# Mutating a nanobody against glycine cleavage system H protein

The target is glycine cleavage system H protein: MNTPSNLKYAKSDEWFDPATGKVGITDFAQSQLSDIVFVEILVEEGEDITAGKPIASVESVKASAEIYAPASGKVSKVNQGVVEKPELINSDPFGEAWLIQLDGGTAGDLMDSSAYEADSASRAH

The starting nanobody, numbered sequentially along its chain, is: QVQLQESGGGLVQAGGSLRVSCAASGRTSGINFMAWFRQAPGKEREFLAAMNWRGRTNYGDSVRGRFTISRDYAKNSVDLQLDGLRPEDTAVYYCAAFVATGSGPGRDLRQYWGQGTQVTVSS

All structures and binding effects described here come from prediction, not measurement.

## F to Y at position 98

The binder's F98, in CDR3, rests against target V61. The Y mutant is predicted to lower affinity. Tyrosine still meets V61, but binder Q111 loses its hydrogen bond to that residue's backbone, so the added hydroxyl may disturb the local fit.

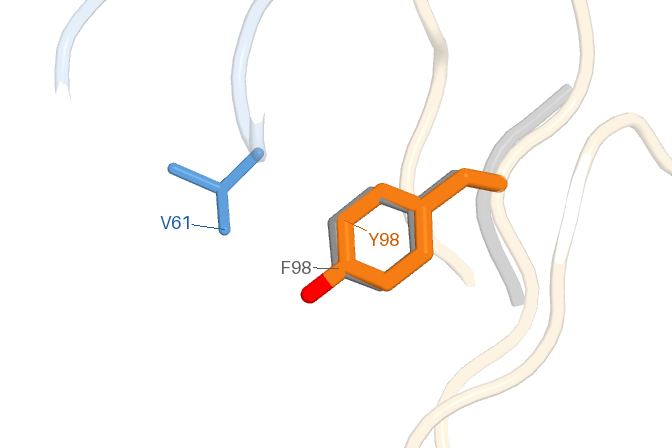
F to Y at position 98 beside target V61, with the old side chain gray, the new one orange and target residues blue. Dashes in these pictures mark polar contacts in a single prediction; the description keeps to bonds found in a majority of the models.

## N to L at position 58

In CDR2, N58 hydrogen-bonds to the backbone of target V37 and touches P86. Compared with the running best, the mutant shows a large loss of predicted affinity. Leucine touches both residues but cannot make the hydrogen bond, a likely cause, and the binder's F47 also loses contact with V37.

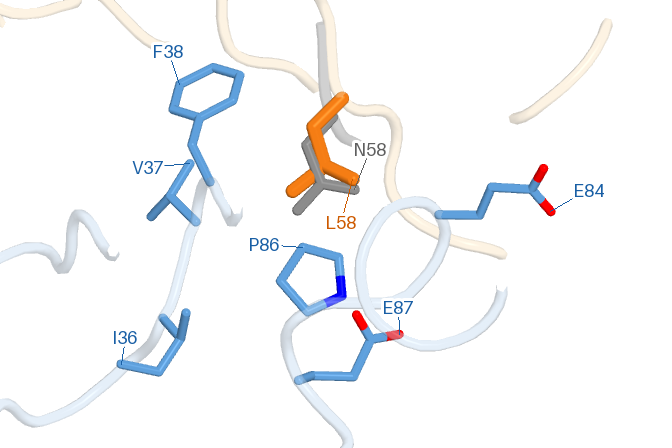
N to L at position 58, with target V37, F38 and P86.

## L to S at position 109

L109, in CDR3, makes a backbone hydrogen bond with target K62 and nestles against K62 and A63. Computationally, the mutant binds less favorably than the running best. Serine keeps the bond and the K62 contact but no longer reaches A63, suggesting that leucine's nonpolar bulk matters.

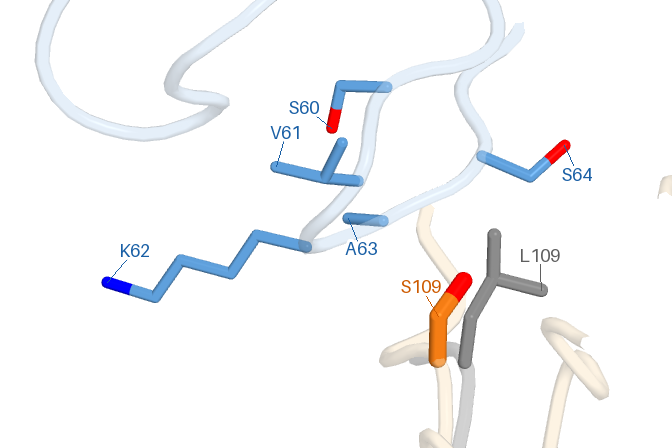
L to S at position 109, with target K62 and A63.

## L to W at position 109

The same leucine, lying against target K62 and A63, becomes tryptophan. Predicted binding trails the running best by far. The mutant cannot be placed reliably on the target; perhaps the double ring is too large for the space.

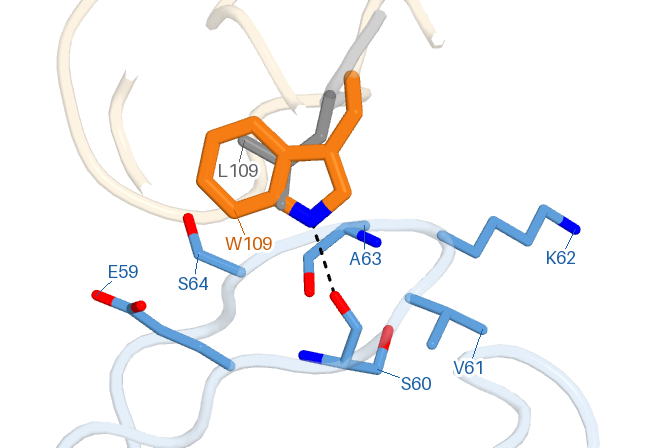
L to W at position 109, with target K62 and A63.

## F to L at position 33, A to I at 50, F to K at 98

F33, in CDR1, lies against target V37, F38 and E59, while A50, in CDR2, meets F38 and F98 meets V61. This mutant is predicted to lower affinity sharply. No dependable binding geometry emerges. Several nonpolar contacts are altered at once, so no single mutation can be blamed.

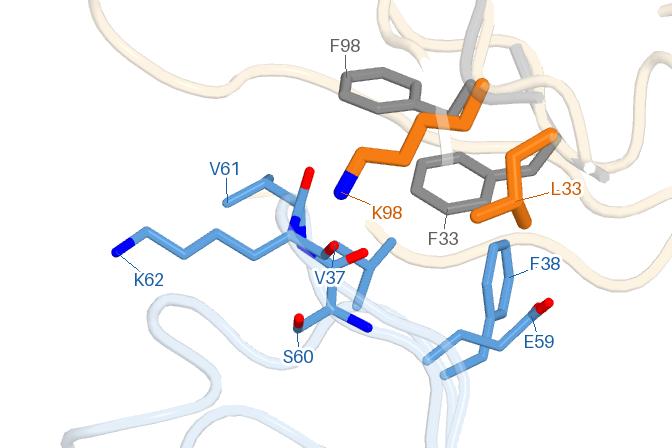
F to L at position 33 and F to K at 98, laid onto the earlier design's pose near target V37, F38 and V61.

## F to I at position 33

Here F33 alone changes, at its contact with target V37, F38 and E59. The mutant shows a steep drop in predicted affinity. Its placement is uncertain, but branched isoleucine plausibly cannot cover the surface that a flat ring does.

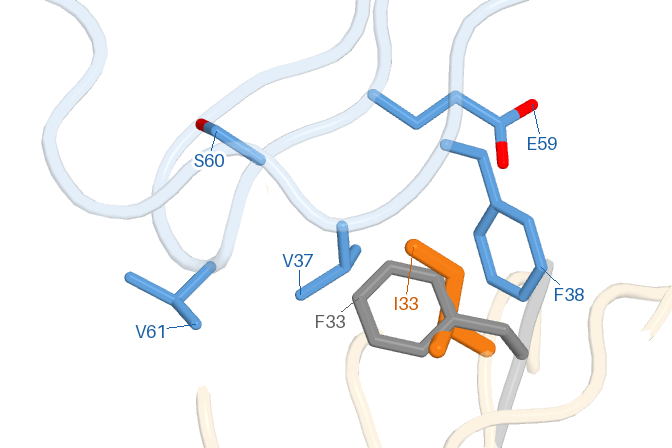
F to I at position 33, with target V37, F38 and E59.

## F to L at position 98

Leucine replaces the ring resting on target V61. Computationally, this mutant binds far less favorably than the running best. L98 only grazes V61. Taken with the tyrosine result, this suggests a site that needs phenylalanine's reach without an added polar group.

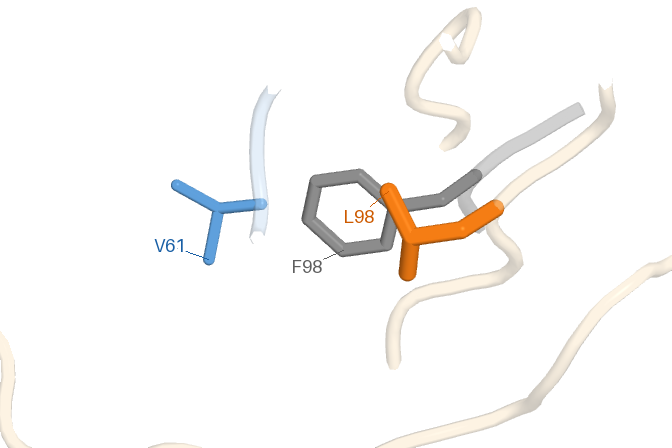
F to L at position 98, with target V61.

## R to Y at position 107

R107, in CDR3, holds target S64 through a backbone hydrogen bond. Predicted binding by the mutant surpasses that of the running best. Tyrosine keeps the bond and also settles against S64, probably adding useful contact surface. Y107 is carried forward in the new running best.

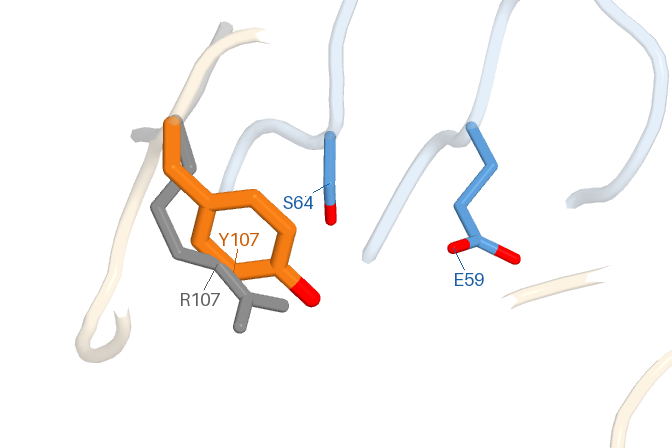
R to Y at position 107, with target E59 and S64.

## R to Y at position 56, N to H at 58, P to T at 105

In CDR2, R56 and N58 hydrogen-bond to the backbone of target V39 and V37, respectively. P105, in CDR3, touches E66 and bonds to its backbone. The mutant is predicted to weaken affinity greatly. T105 preserves its contacts, Y56 merely brushes target F38, and H58 bonds to E87 instead of V37. Losing the V37 bond may contribute, as with leucine, though the mutations are not separated.

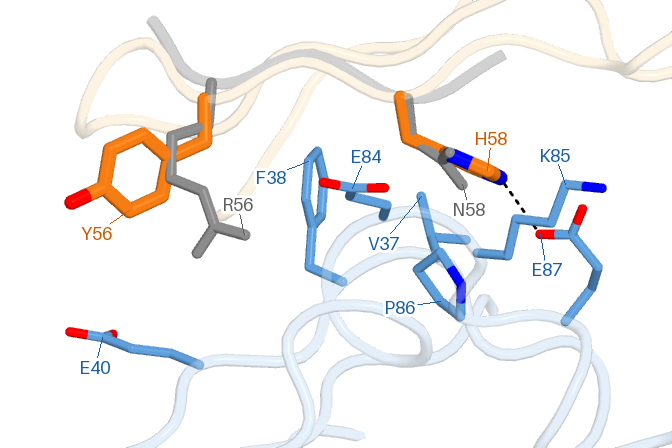
N to H at position 58 and R to Y at 56, with target V37, F38 and E87.

## N to D at position 32, N to L at 58, F to L at 98

N32, in CDR1, hydrogen-bonds to target E59, N58 bonds to V37, and F98 touches V61. Against the running best, the mutant shows a large predicted loss of affinity. It has no reliable modelled position. Each leucine was already costly alone, and aspartate may add repulsion from E59.

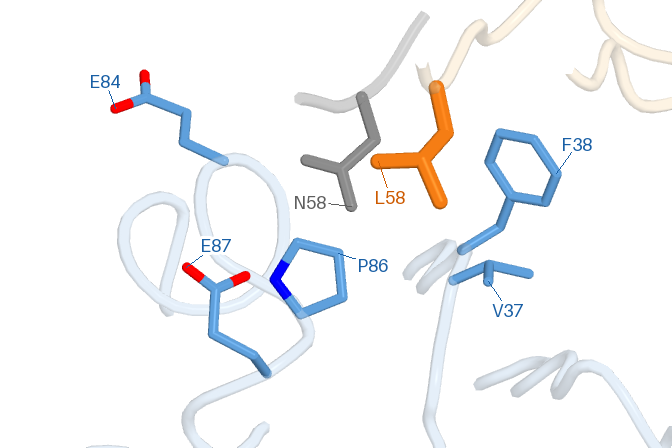
N to L at position 58, with target V37, F38 and P86.

## N to S at position 52, R to P at 56, D to S at 108

N52, in CDR2, touches target F38, R56 bonds to the V39 backbone, and D108, in CDR3, skims K62 and A63. Computationally, the mutant binds comparably to the running best, which stays in place. S52 and P56 both meet F38, S108 remains peripheral, and binder R64 gains a hydrogen bond to the target's E84 backbone. The V39 bond seems dispensable, or its loss is offset.

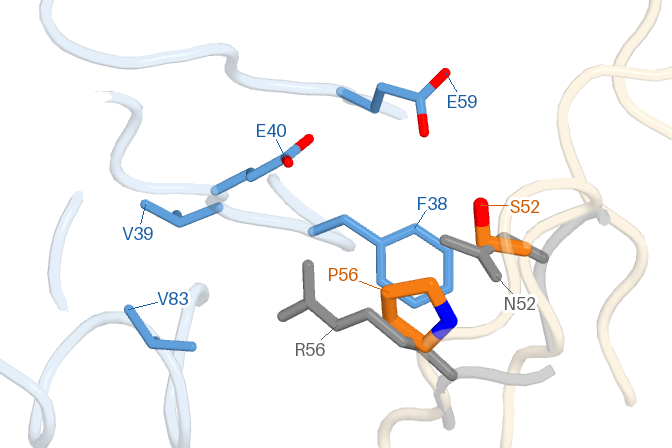
R to P at position 56 and N to S at 52, with target F38 and V39.

## P to G at position 105, G to H at 106, D to P at 108

In CDR3, P105 touches target E66 and bonds to its backbone, G106 grazes S64 and A65, and D108 grazes K62 and A63. Predicted binding exceeds that of the running best. G105 retains the backbone bond, H106 rests against A65, P108 stays peripheral, and binder Y107 gains another hydrogen bond to S64. The loop may fit this strand more closely, though credit belongs to the set. All three mutations are carried forward.

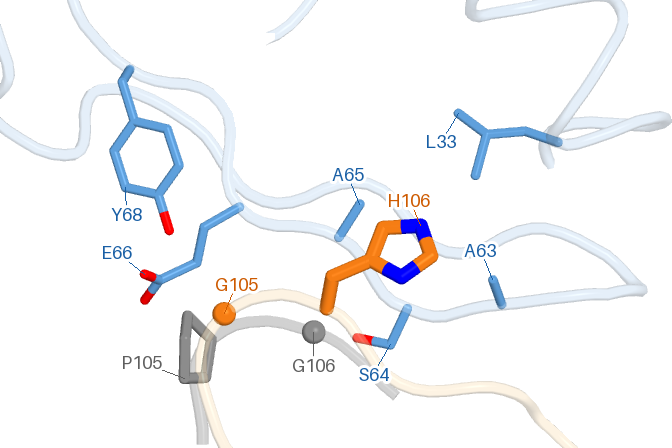
P to G at position 105 and G to H at 106, with target S64, A65 and E66.

## N to R at position 32, F to E at 33, G to M at 105

N32 bonds to target E59, F33 covers V37, F38 and E59, and G105 bonds to the E66 backbone. The mutant is predicted to reduce affinity severely. Its binding geometry is unresolved. Putting an acid on a largely nonpolar patch beside E59 is a plausible cause, but the other mutations may contribute.

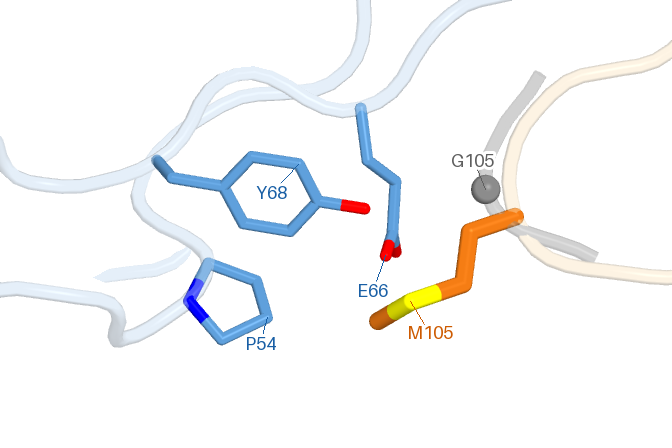
G to M at position 105, with target E66 and Y68.

## R to K at position 56

Lysine replaces the arginine bonded to the backbone of target V39. The mutant shows essentially no change in predicted affinity, and the running best is retained. K56 leans on F38 instead, while binder F33 gains contact with target S60. Again, the V39 bond appears replaceable.

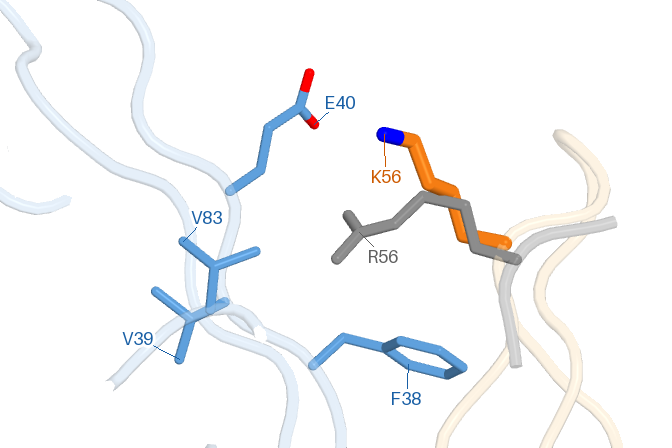
R to K at position 56, with target F38 and V39.

## N to S at position 58, Y to N at 59, L to V at 109

N58 bonds to target V37 and touches P86, its CDR2 neighbor Y59 grazes E87, and L109 lies against K62 and A63. Computationally, the mutant binds less well than the running best. S58 keeps the V37 bond but trades P86 for F38, N59 makes no lasting contact, and V109 keeps leucine's partners. Target K85 loses a salt bridge with binder D61 and sits near the like-charged binder R64, which may explain part of the decline.

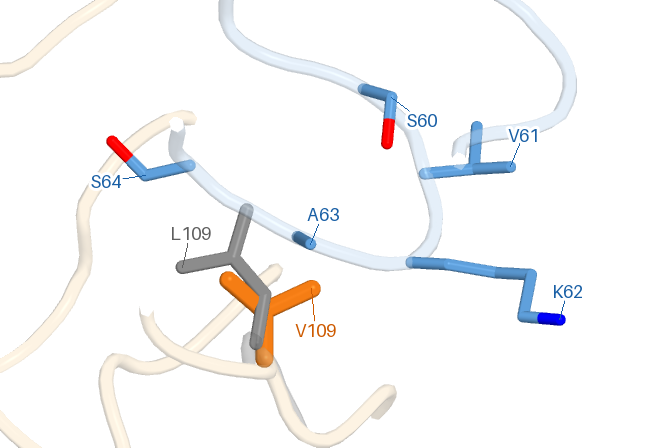
L to V at position 109, with target K62 and A63.

## N to S at position 52, N to T at 58, Y to L at 107

N52 touches target F38, N58 engages V37 and P86, and Y107 lies against and hydrogen-bonds to S64. Predicted binding falls far behind the running best. S52 still meets F38 and T58 still bonds to V37, but L107 keeps only its backbone bond. Binder R54 also loses its salt bridge to target E40, and binder R64 nears the target's K85. These changes probably add up; preserving the V37 bond is evidently not enough.

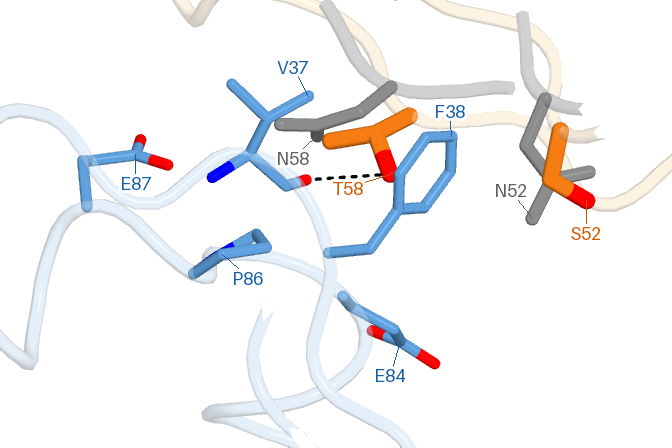
N to T at position 58 and N to S at 52, with target V37, F38 and P86.

## What the predictions favor

The best design carries P to G at position 105, G to H at 106, R to Y at 107 and D to P at 108. It has a confidently modelled interface and is predicted to bind far better than the start.

Its sequence is: QVQLQESGGGLVQAGGSLRVSCAASGRTSGINFMAWFRQAPGKEREFLAAMNWRGRTNYGDSVRGRFTISRDYAKNSVDLQLDGLRPEDTAVYYCAAFVATGSGGHYPLRQYWGQGTQVTVSS

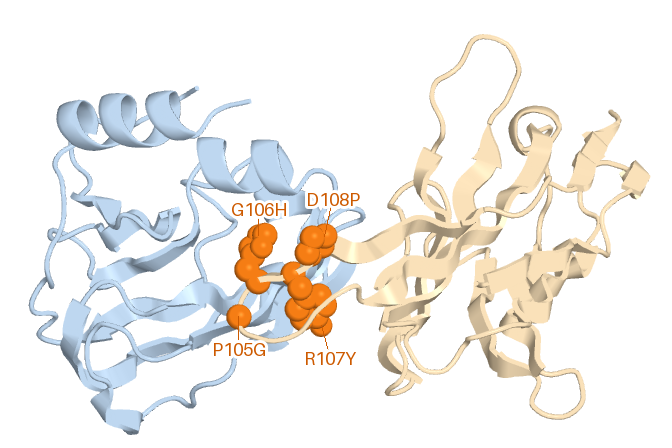
The final complex, with the target pale blue, the binder pale orange and side chains that differ from the start as orange spheres.

The predictions favor phenylalanine at binder position 33, over target V37 and F38, and at 98, against V61. They favor asparagine at 58, bonded to the V37 backbone, and a medium-sized nonpolar leucine at 109. CDR3 holds target K62, S64 and E66 through backbone hydrogen bonds, and does best with tyrosine at 107 and the combination of G105, H106 and P108.

Binder N32, R54, D61 and R64 supply polar partners for target E59, E40, K85 and E87, respectively, though none is tested alone. Position 56 tolerates lysine. The changes to avoid are aliphatic replacements for either phenylalanine, a hydroxyl on the ring at 98, leucine at 58, and a very small or very bulky side chain at 109.